# A nanobody against the copper chaperone PCu(A)C

The site on PCu(A)C, a copper chaperone from Alphaproteobacteria, poses a problem of mixed chemistry. Its strands and loops place acidic and basic side chains close together, beside exposed backbone groups and nonpolar prolines and valines. A binder has to cover this surface while replacing the hydrogen bonds that its polar groups would otherwise make with water.

Target sequence, which may be one domain of the protein: MKSVLRVLPLSLAMFSLTACEPAKAPPAAMLPVAQIDGIDISEPRLRLPPGGRDVTAAYLTLTNNQDVPRKLVGAESPDAARIELHAHLTGADGVKQMRQVNEVVIPAKGTAVLAPGGLHLMVFGIKPDVKPGDQIKITLTFDNARRVSFPTPVVENPSQSVEGDKAHGGHQH

Starting nanobody (VHH): QVQLQESGGGLVQPGGSLRLSCAASGSIGSFNSMGWYRQPPGKQREWVATISSSGRAFYADSVKGRFAISRDNAKNTVYLQMNDLKPEDTAVYYCNAAAGLRRSWGQGTQVTVSS

The two are predicted to dock like this:
């Protein structure tokens, strides 16, 4: 007598073809460039210094995947004399002013966004040979003295979203 | 869409050397830089080295002086010469190509440093 082979979920395993094609893989632009202690660093960019000046700004996003708040307390680059943490703060007269701050808080399960018009890295003494298409190395220091380094592209418009021939759904969708 | 293919990984003794290669193909376009990241066992991915379109090379502190990145633009290939390898260099090494904020990744090549 023939044993009955059950039609098992082998066809379901074959339909894992949708799983072997991670069409929803993170776009390359959205992947963090660095990670440390559950903090993701993403979209670092340095604004091209305006008018041949040696002072400019850098921006990035810090995402804290932990249940404990963390603090960014410092930044540096071998391509700059000094980097400071800055914010636009409203003074007693109601006027927003750019001021140095000692830390940037990254909330538990939250995000700190350094962007034009807000929190940012103020970069002093940037080397004069830095051009569009170049990168600089930035190192961040956190409140537990841990440090992380990553390449930071130099861009003309730091507010502009990344466009690419990749991962952003190919732009042709 | 760009494809990146790493090669040159393997098993090596401490103090040894390896040379990784990453060949780029497809819609290569105007990438600003190419580089290497690595993911050690049980740890998060970390940056290793980058070479910009201007030819400037940058290194993580842990590899500075031991690793050298170079590129051959005619072949669309980036290389990582790894010298004086240490057990803590054991990782999957990923090639990366970037155009501004856009990044593309290879599948990775295993490097194991063990006696």
């Amino acid at each position: 007598m023939k044993s009955v082979l059950r039609v098992l979920p082998l066809s379901l395993a074959m339909f894992s073809l949708t799983a072997c094609e991670p069409a929803k893989a993170p776009p390359a632009a959205m992947l963090p460039v660095a990670q440390i202690d559950g903090i993701d660093i993403s979209e670092p960019r340095l604004r091209l210094p305006p008018g041949g000046r040696d002072v400019t700004a850098a921006y990035l996003t810090l995402t804290n995947n932990q249940d404990v708040p963390r603090k960014l307390v410092g930044a540096e680059s071998p391509d700059a004399a000094r980097i400071e943490l800055h914010a636009h703060l409203t003074g007693a007269d109601g006027v927003k002013q750019m001021r140095q701050v000692n830390e940037v808080v990254i909330p538990a399960k939250g995000t700190a966004v350094l962007a034009p018009g807000g929190l940012h890295l103020m970069v002093f003494g940037i080397k004069p040979d830095v051009k569009p298409g170049d990168q600089i190395k930035i190192t961040l220091t956190f409140d537990n003295a841990r440090r992380v380094s990553f390449p930071t592209p130099v861009v003309e418009n730091p507010s502009q979203s990344v466009e690419g021939d990749k991962a952003h759904g190919g732009h042709q969708h | 869409q760009v494809q990146l293919q790493e090669s040159g990984g393997g098993l090596v003794q401490p103090g040894g050397s390896l040379r990784l290669s990453c060949a780029a193909s497809g819609s290569i376009g105007s990438f600003n830089s190419m580089g290497w990241y690595r993911q050690p066992p049980g740890k998060q991915r970390e940056w290793v080295a980058t070479i910009s379109s201007s030819g400037r090379a940058f290194y993580a502190d842990s590899v500075k002086g031991r690793f050298a990145i170079s590129r051959d633009n005619a072949k669309n290939t980036v290389y990582l010469q790894m010298n004086d390898l240490k057990p803590e260099d054991t990782a999957v090494y990923y090639c990366n190509a970037a155009a501004g904020l856009r990044r593309s990744w290879g599948q990775g090549t295993q490097v194991t440093v063990s006696s």

Residues are numbered sequentially along each chain, without an antibody numbering scheme. Every structure and every effect on binding described here comes from computational prediction, not measurement. Each candidate is built from and compared with the parent sequence, meaning the best design up to that point.

In the starting model, the binder's CDR2 meets target Asp79, Asp134, Gln135 and Lys137, while CDR3 reaches Pro153 and the stretch from Val162 to Asp165. The framework also takes part, with binder Trp47 lying against target Lys137, Ser149, Phe150 and Pro151.

## CDR1 and the loop contacts on either side of the site

The candidate p.Phe31Asn ranks far lower than the starting design. Binder Phe31, in CDR1, has no consistent contact with the target, yet with asparagine there the complex cannot be modelled reliably. No lost contact explains this, though the ring may help to shape the loop.

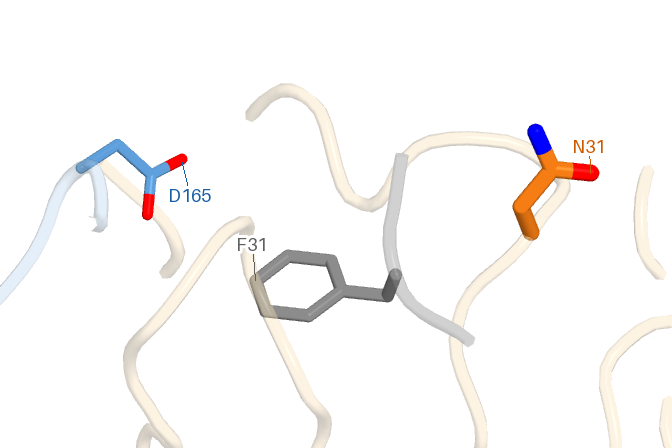
The p.Phe31Asn variant is laid onto the earlier design's pose near target Asp165, with the old side chain gray, the new one orange and the target's residues blue, as in all close-ups. Dashes in these pictures mark polar contacts in a single prediction; the text follows the consensus of the predictions, so the two can differ.

Combining p.Ser54Arg in CDR2 with p.Arg103Tyr in CDR3 gives a better predicted binder. Binder Ser54 hydrogen-bonds to target Asp134, whereas the longer, positive arginine forms a salt bridge with it and also hydrogen-bonds to the backbone of Asp129. Position 103 trades packing against target Ala28 for faint contacts with Gln135, Pro153, Glu163 and Asp165. The pose shifts, and binder Ser33 loses its hydrogen bond to target Gln135. The charge pairing is a plausible source of the gain, but this candidate cannot separate the two mutations. Both enter the parent sequence.

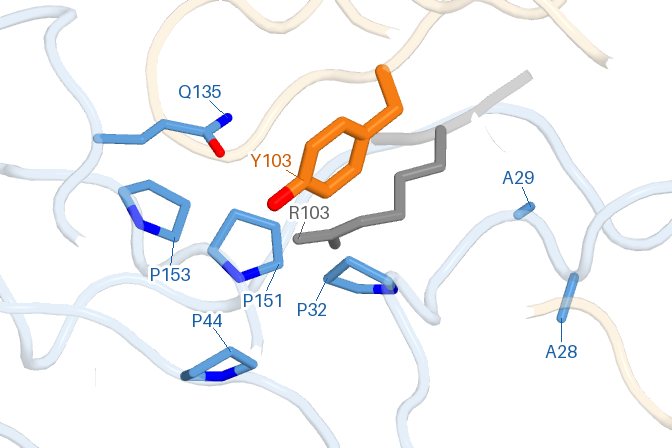
The p.Arg103Tyr mutation is shown with target residues including Ala28, Gln135, Pro151 and Pro153.

With p.Arg102Ala, predicted affinity is lower. In the parent sequence this CDR3 arginine rests against target Glu163, and alanine keeps no lasting contact. Losing both reach and positive charge beside an acidic stretch is a likely cause, and Arg102 stays.

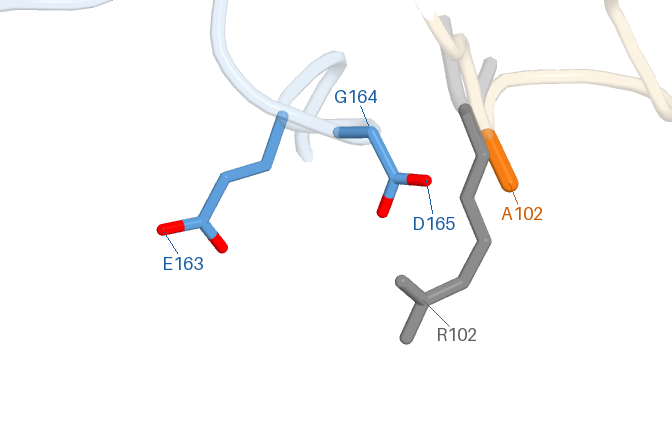
The p.Arg102Ala mutation is shown beside target Glu163, Gly164 and Asp165.

The candidate p.Phe31His ranks higher and becomes the parent sequence. Either ring at this CDR1 position only grazes target Pro132 and Gly133. The new contacts lie elsewhere: binder Arg56 gains a salt bridge to target Asp134, and binder Leu101 packs against the target's Arg45. Histidine keeps a flat aromatic ring, which asparagine lacks, so it may preserve the loop's shape while subtly adjusting the fit. Its own contacts do not account for the gain.

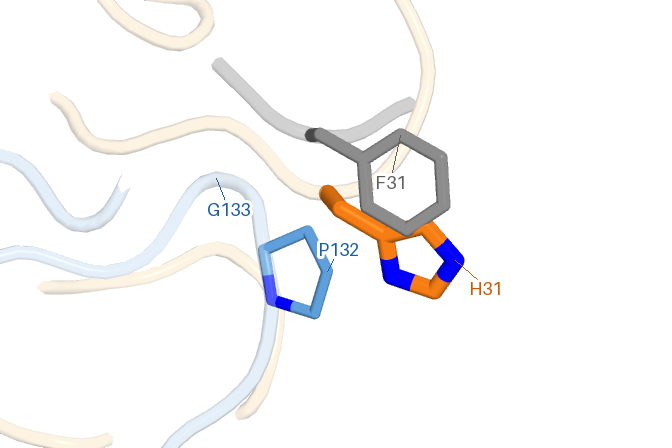
The p.Phe31His mutation is shown next to target Pro132 and Gly133.

## CDR2 at the target's charged edge, with neighbouring CDR3 positions

A candidate carrying p.Phe58Trp and p.Gly100Pro is expected to be a much weaker binder. In the parent sequence, Phe58 of CDR2 lies against target Gln135, Ile136, Lys137 and Pro151, while Gly100 of CDR3 brushes Gly133 and residues Pro153 to Val155. The double mutant has no dependable pose. Tryptophan could crowd the strand, or proline could deny CDR3 a backbone shape it needs, but the blame cannot be assigned to either. Neither is kept.

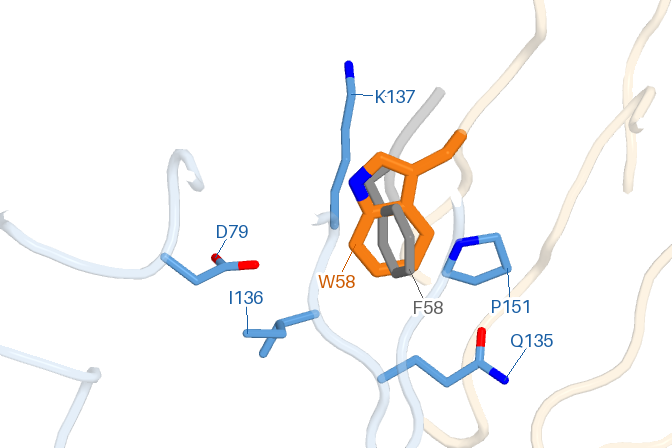
The p.Phe58Trp mutation is shown with target Gln135, Ile136, Lys137 and Pro151.

Predicted affinity is far lower with p.Arg54Asp. Binder Arg54 bridges to target Asp134, hydrogen-bonds to the Asp129 backbone and packs against Lys131. Aspartate instead puts a negative charge close to Asp134. The pose moves, binder Arg56 loses its bond to the target's Gln135 backbone, and binder Tyr103 loses contacts with Val162 and Glu163. Repulsion at this one spot appears to unsettle the wider interface, and the parent sequence keeps Arg54.

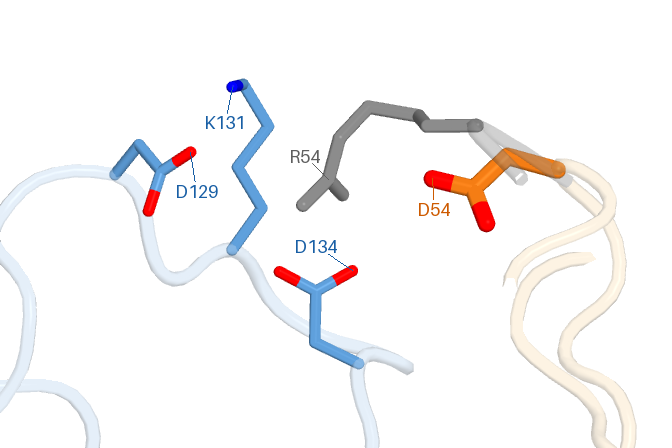
The p.Arg54Asp mutation is shown among target Asp129, Lys131 and Asp134.

The nearby mutation p.Arg56Gln also makes a far poorer predicted binder. This CDR2 arginine forms salt bridges with both target Asp79 and Asp134 and hydrogen-bonds to the backbone of Gln135. With glutamine, no trustworthy pose emerges. An amide can donate hydrogen bonds but cannot offset two carboxylates, which suggests that the charge and reach of Arg56 matter.

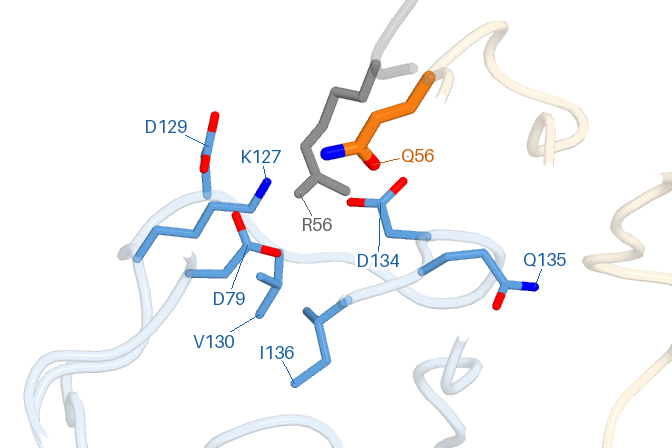
The p.Arg56Gln mutation is shown with target residues including Asp79, Asp129, Asp134 and Gln135.

Together, p.Tyr59Arg and p.Gly100Gln rank about level with the parent sequence. Binder position 59, in CDR2, keeps its backbone hydrogen bond to target Lys137, as might be expected of a bond that needs no particular side chain. In CDR3, Gln100 goes beyond glycine's light touch to pack on target Val155 and bond to the Glu156 backbone. Binder Ser52 also picks up packing and a hydrogen bond with target Asp134. These extra contacts bring no net gain, and the pair is not carried forward.

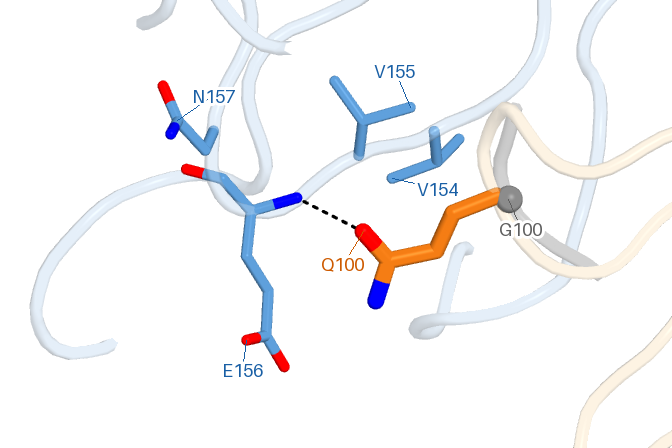
The p.Gly100Gln mutation is shown alongside target Val154, Val155, Glu156 and Asn157.

Predicted affinity is essentially unchanged by p.Thr50Ser. This CDR2 threonine packs against target Gln135, and serine, one methyl group smaller, hydrogen-bonds to it instead. Binder Trp105 gains contact with target His168, while binder Leu101 leaves the target's Arg45. The exchanges seem to balance, and Thr50 remains.

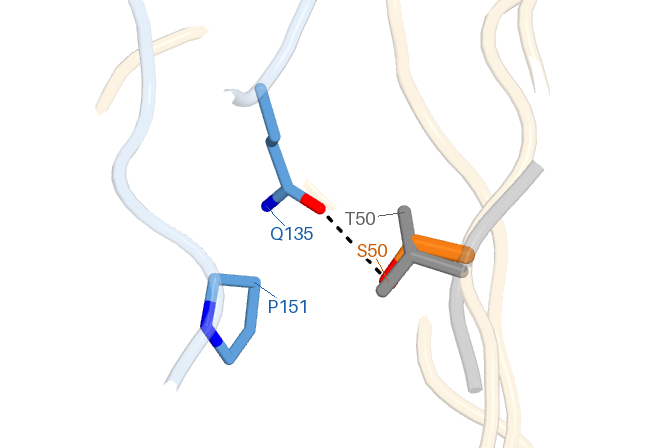
The p.Thr50Ser mutation is shown near target Gln135 and Pro151.

## CDR3 against the target's C-terminal stretch

The candidate p.Tyr103Ala ranks far lower. In the current parent sequence, binder Tyr103 packs against target Val162 and makes backbone-to-backbone hydrogen bonds with Glu163 and Asp165. Alanine holds none of these, although its backbone has the same bonding groups, so the ring may be what positions them. Binder Ser33 also loses its bond to the target's Gly133 backbone, and binder Arg56 loses its links to Asp134 and Gln135.

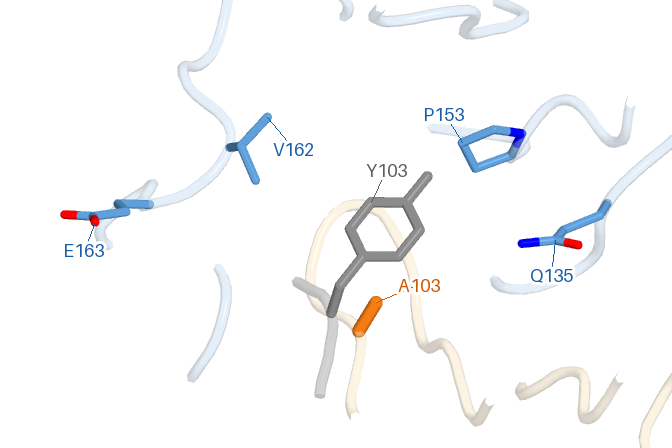
The p.Tyr103Ala mutation is shown with target Gln135, Pro153, Val162 and Glu163.

With p.Tyr103Leu, the nanobody is again expected to be a much weaker binder. Leucine is sizeable and nonpolar, yet it too fails to hold the Val162 packing or the backbone bonds. Binder Gln44, Trp47 and Leu101 lose contacts with target Gln35, Ser149 and Pro153, respectively. Hydrophobicity alone seems insufficient, and tyrosine's flat ring, length or hydroxyl may be needed. Tyr103 is retained.

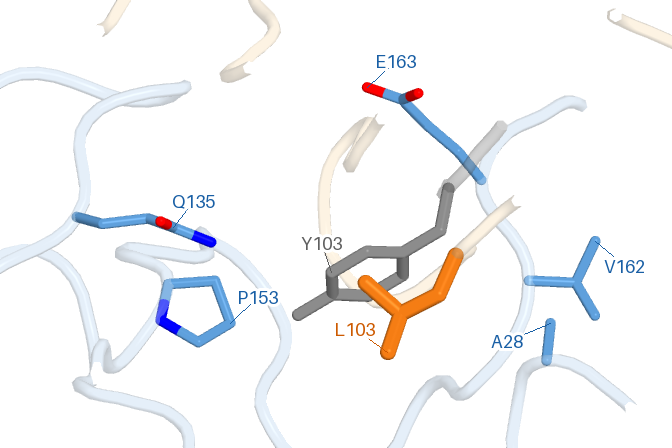
The p.Tyr103Leu mutation is shown with target Ala28, Gln135, Pro153, Val162 and Glu163.

Pairing p.Arg54Tyr with p.Tyr103Leu yields a far poorer predicted binder. The mutations remove the arginine that pairs with target Asp134 and the tyrosine that rests on Val162, and the resulting pose is too uncertain to read. Since Leu103 alone already causes a large drop, this says little about Tyr54 except that it does not rescue the design.

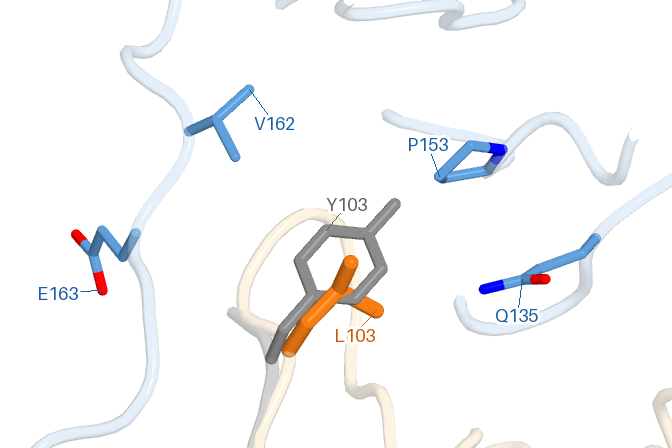
The p.Tyr103Leu mutation, from the double variant laid onto the earlier design's pose, is shown with target Gln135, Pro153, Val162 and Glu163.

## Side chains along the target's strands

The candidate p.Phe58Asn ranks higher. Where the CDR2 phenylalanine spreads over target Gln135, Ile136, Lys137 and Pro151, asparagine keeps the packing on Lys137 and hydrogen-bonds to the backbone of Gln135. Binder Arg56 gives up its own bond to that backbone and packs on target Asp134, which binder Ser52 now also touches and hydrogen-bonds. Binder Thr50 loses contact with target Gln135, and binder Leu101 with the target's Arg45. A small amide plausibly suits the exposed strand backbone better than a ring does, and may let CDR2 settle around Asp134. Asn58 joins the parent sequence.

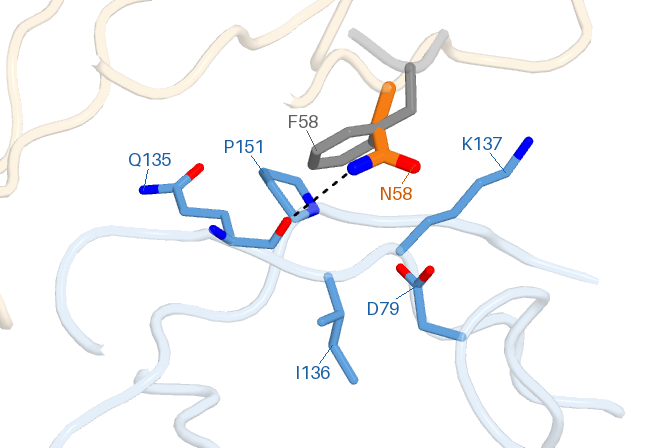
The p.Phe58Asn mutation is shown with target Gln135, Ile136, Lys137 and Pro151.

Predicted affinity is lower for p.Leu101Lys. This CDR3 leucine sits on a nonpolar patch formed by target Pro153, Val155 and Val162. Lysine gives up that packing and brings a positive charge near the target's Arg45, and both changes probably cost something. As the pose shifts, binder His31 and Thr50 gain contacts, but the binder's Ser33, Arg56 and Tyr103 lose interactions with target Gly133, Asp134 and Val162. Leu101 stays.

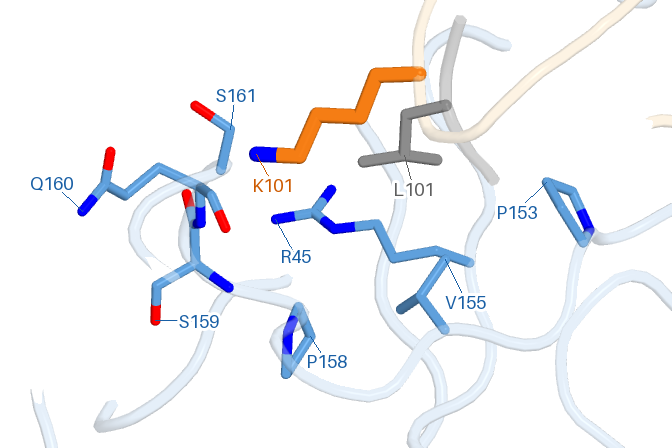
The p.Leu101Lys mutation is shown with target residues including Arg45, Pro153 and Val155.

The candidate p.Arg54Ile is a poorer predicted binder and is not adopted. Isoleucine packs against target Asp134 but cannot replace arginine's salt bridge or its bond to the Asp129 backbone. Binder His31 and Thr50 gain packing, while binder Ser33 and Asn58 lose their hydrogen bonds to the target's backbone. The drop is smaller than with aspartate, though from a different parent sequence. That fits the idea that losing the positive charge is costly and reversing it costlier.

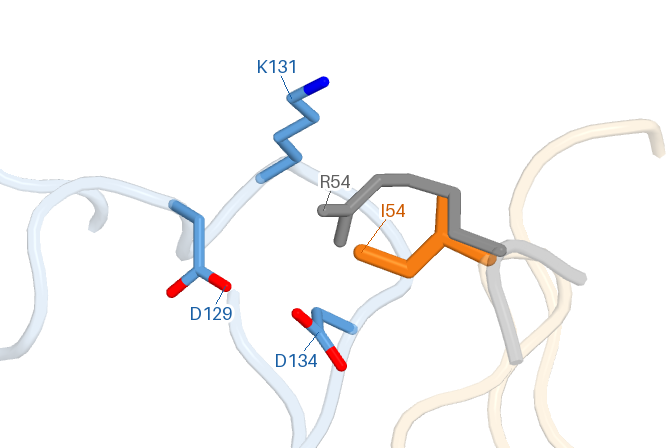
The p.Arg54Ile mutation is shown among target Asp129, Lys131 and Asp134.

## What the target asks of a binder

The best design carries p.Phe31His, p.Ser54Arg, p.Phe58Asn and p.Arg103Tyr. It ranks far higher than the starting nanobody, and its interface is predicted with confidence.

Final sequence: QVQLQESGGGLVQPGGSLRLSCAASGSIGSHNSMGWYRQPPGKQREWVATISSRGRANYADSVKGRFAISRDNAKNTVYLQMNDLKPEDTAVYYCNAAAGLRYSWGQGTQVTVSS

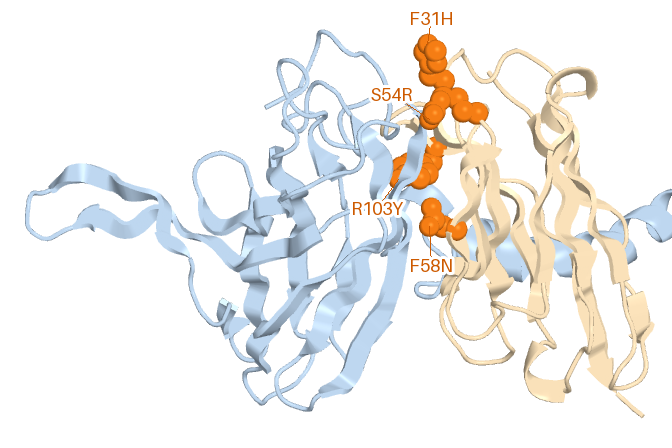
The whole final complex is shown with the target pale blue, the binder pale orange and the side chains that differ from the start as orange spheres.

The predictions favor long, positive side chains at binder positions 54 and 56, facing target Asp79, Asp129 and Asp134. Small polar residues complete this region, with binder Ser52 bonding to target Asp134 and binder Ser33 and Asn58 to the backbones of Gly133 and Gln135. In CDR3, they favor nonpolar Leu101 on target Pro153, Val155 and Val162, tyrosine at 103 against Val162, and arginine over alanine at 102. At binder position 31, aromatic rings fare better than asparagine, histidine best, for reasons the contacts leave unclear.

The framework supplies further contacts that no candidate tests. Binder Trp47 covers the surface around target Pro151, Asp61 pairs with target Lys137, Gln44 bonds to target Gln35, and the binder's Arg45 meets target Leu31 and Pro32.

The predictions disfavor a negative charge beside target Asp134, neutral replacements for the two CDR2 arginines, lysine near the target's Arg45, and smaller aliphatic residues in place of binder Tyr103. Extra contacts do not by themselves raise predicted affinity, and the favored designs match each patch's chemistry while keeping both CDR2 and CDR3 seated.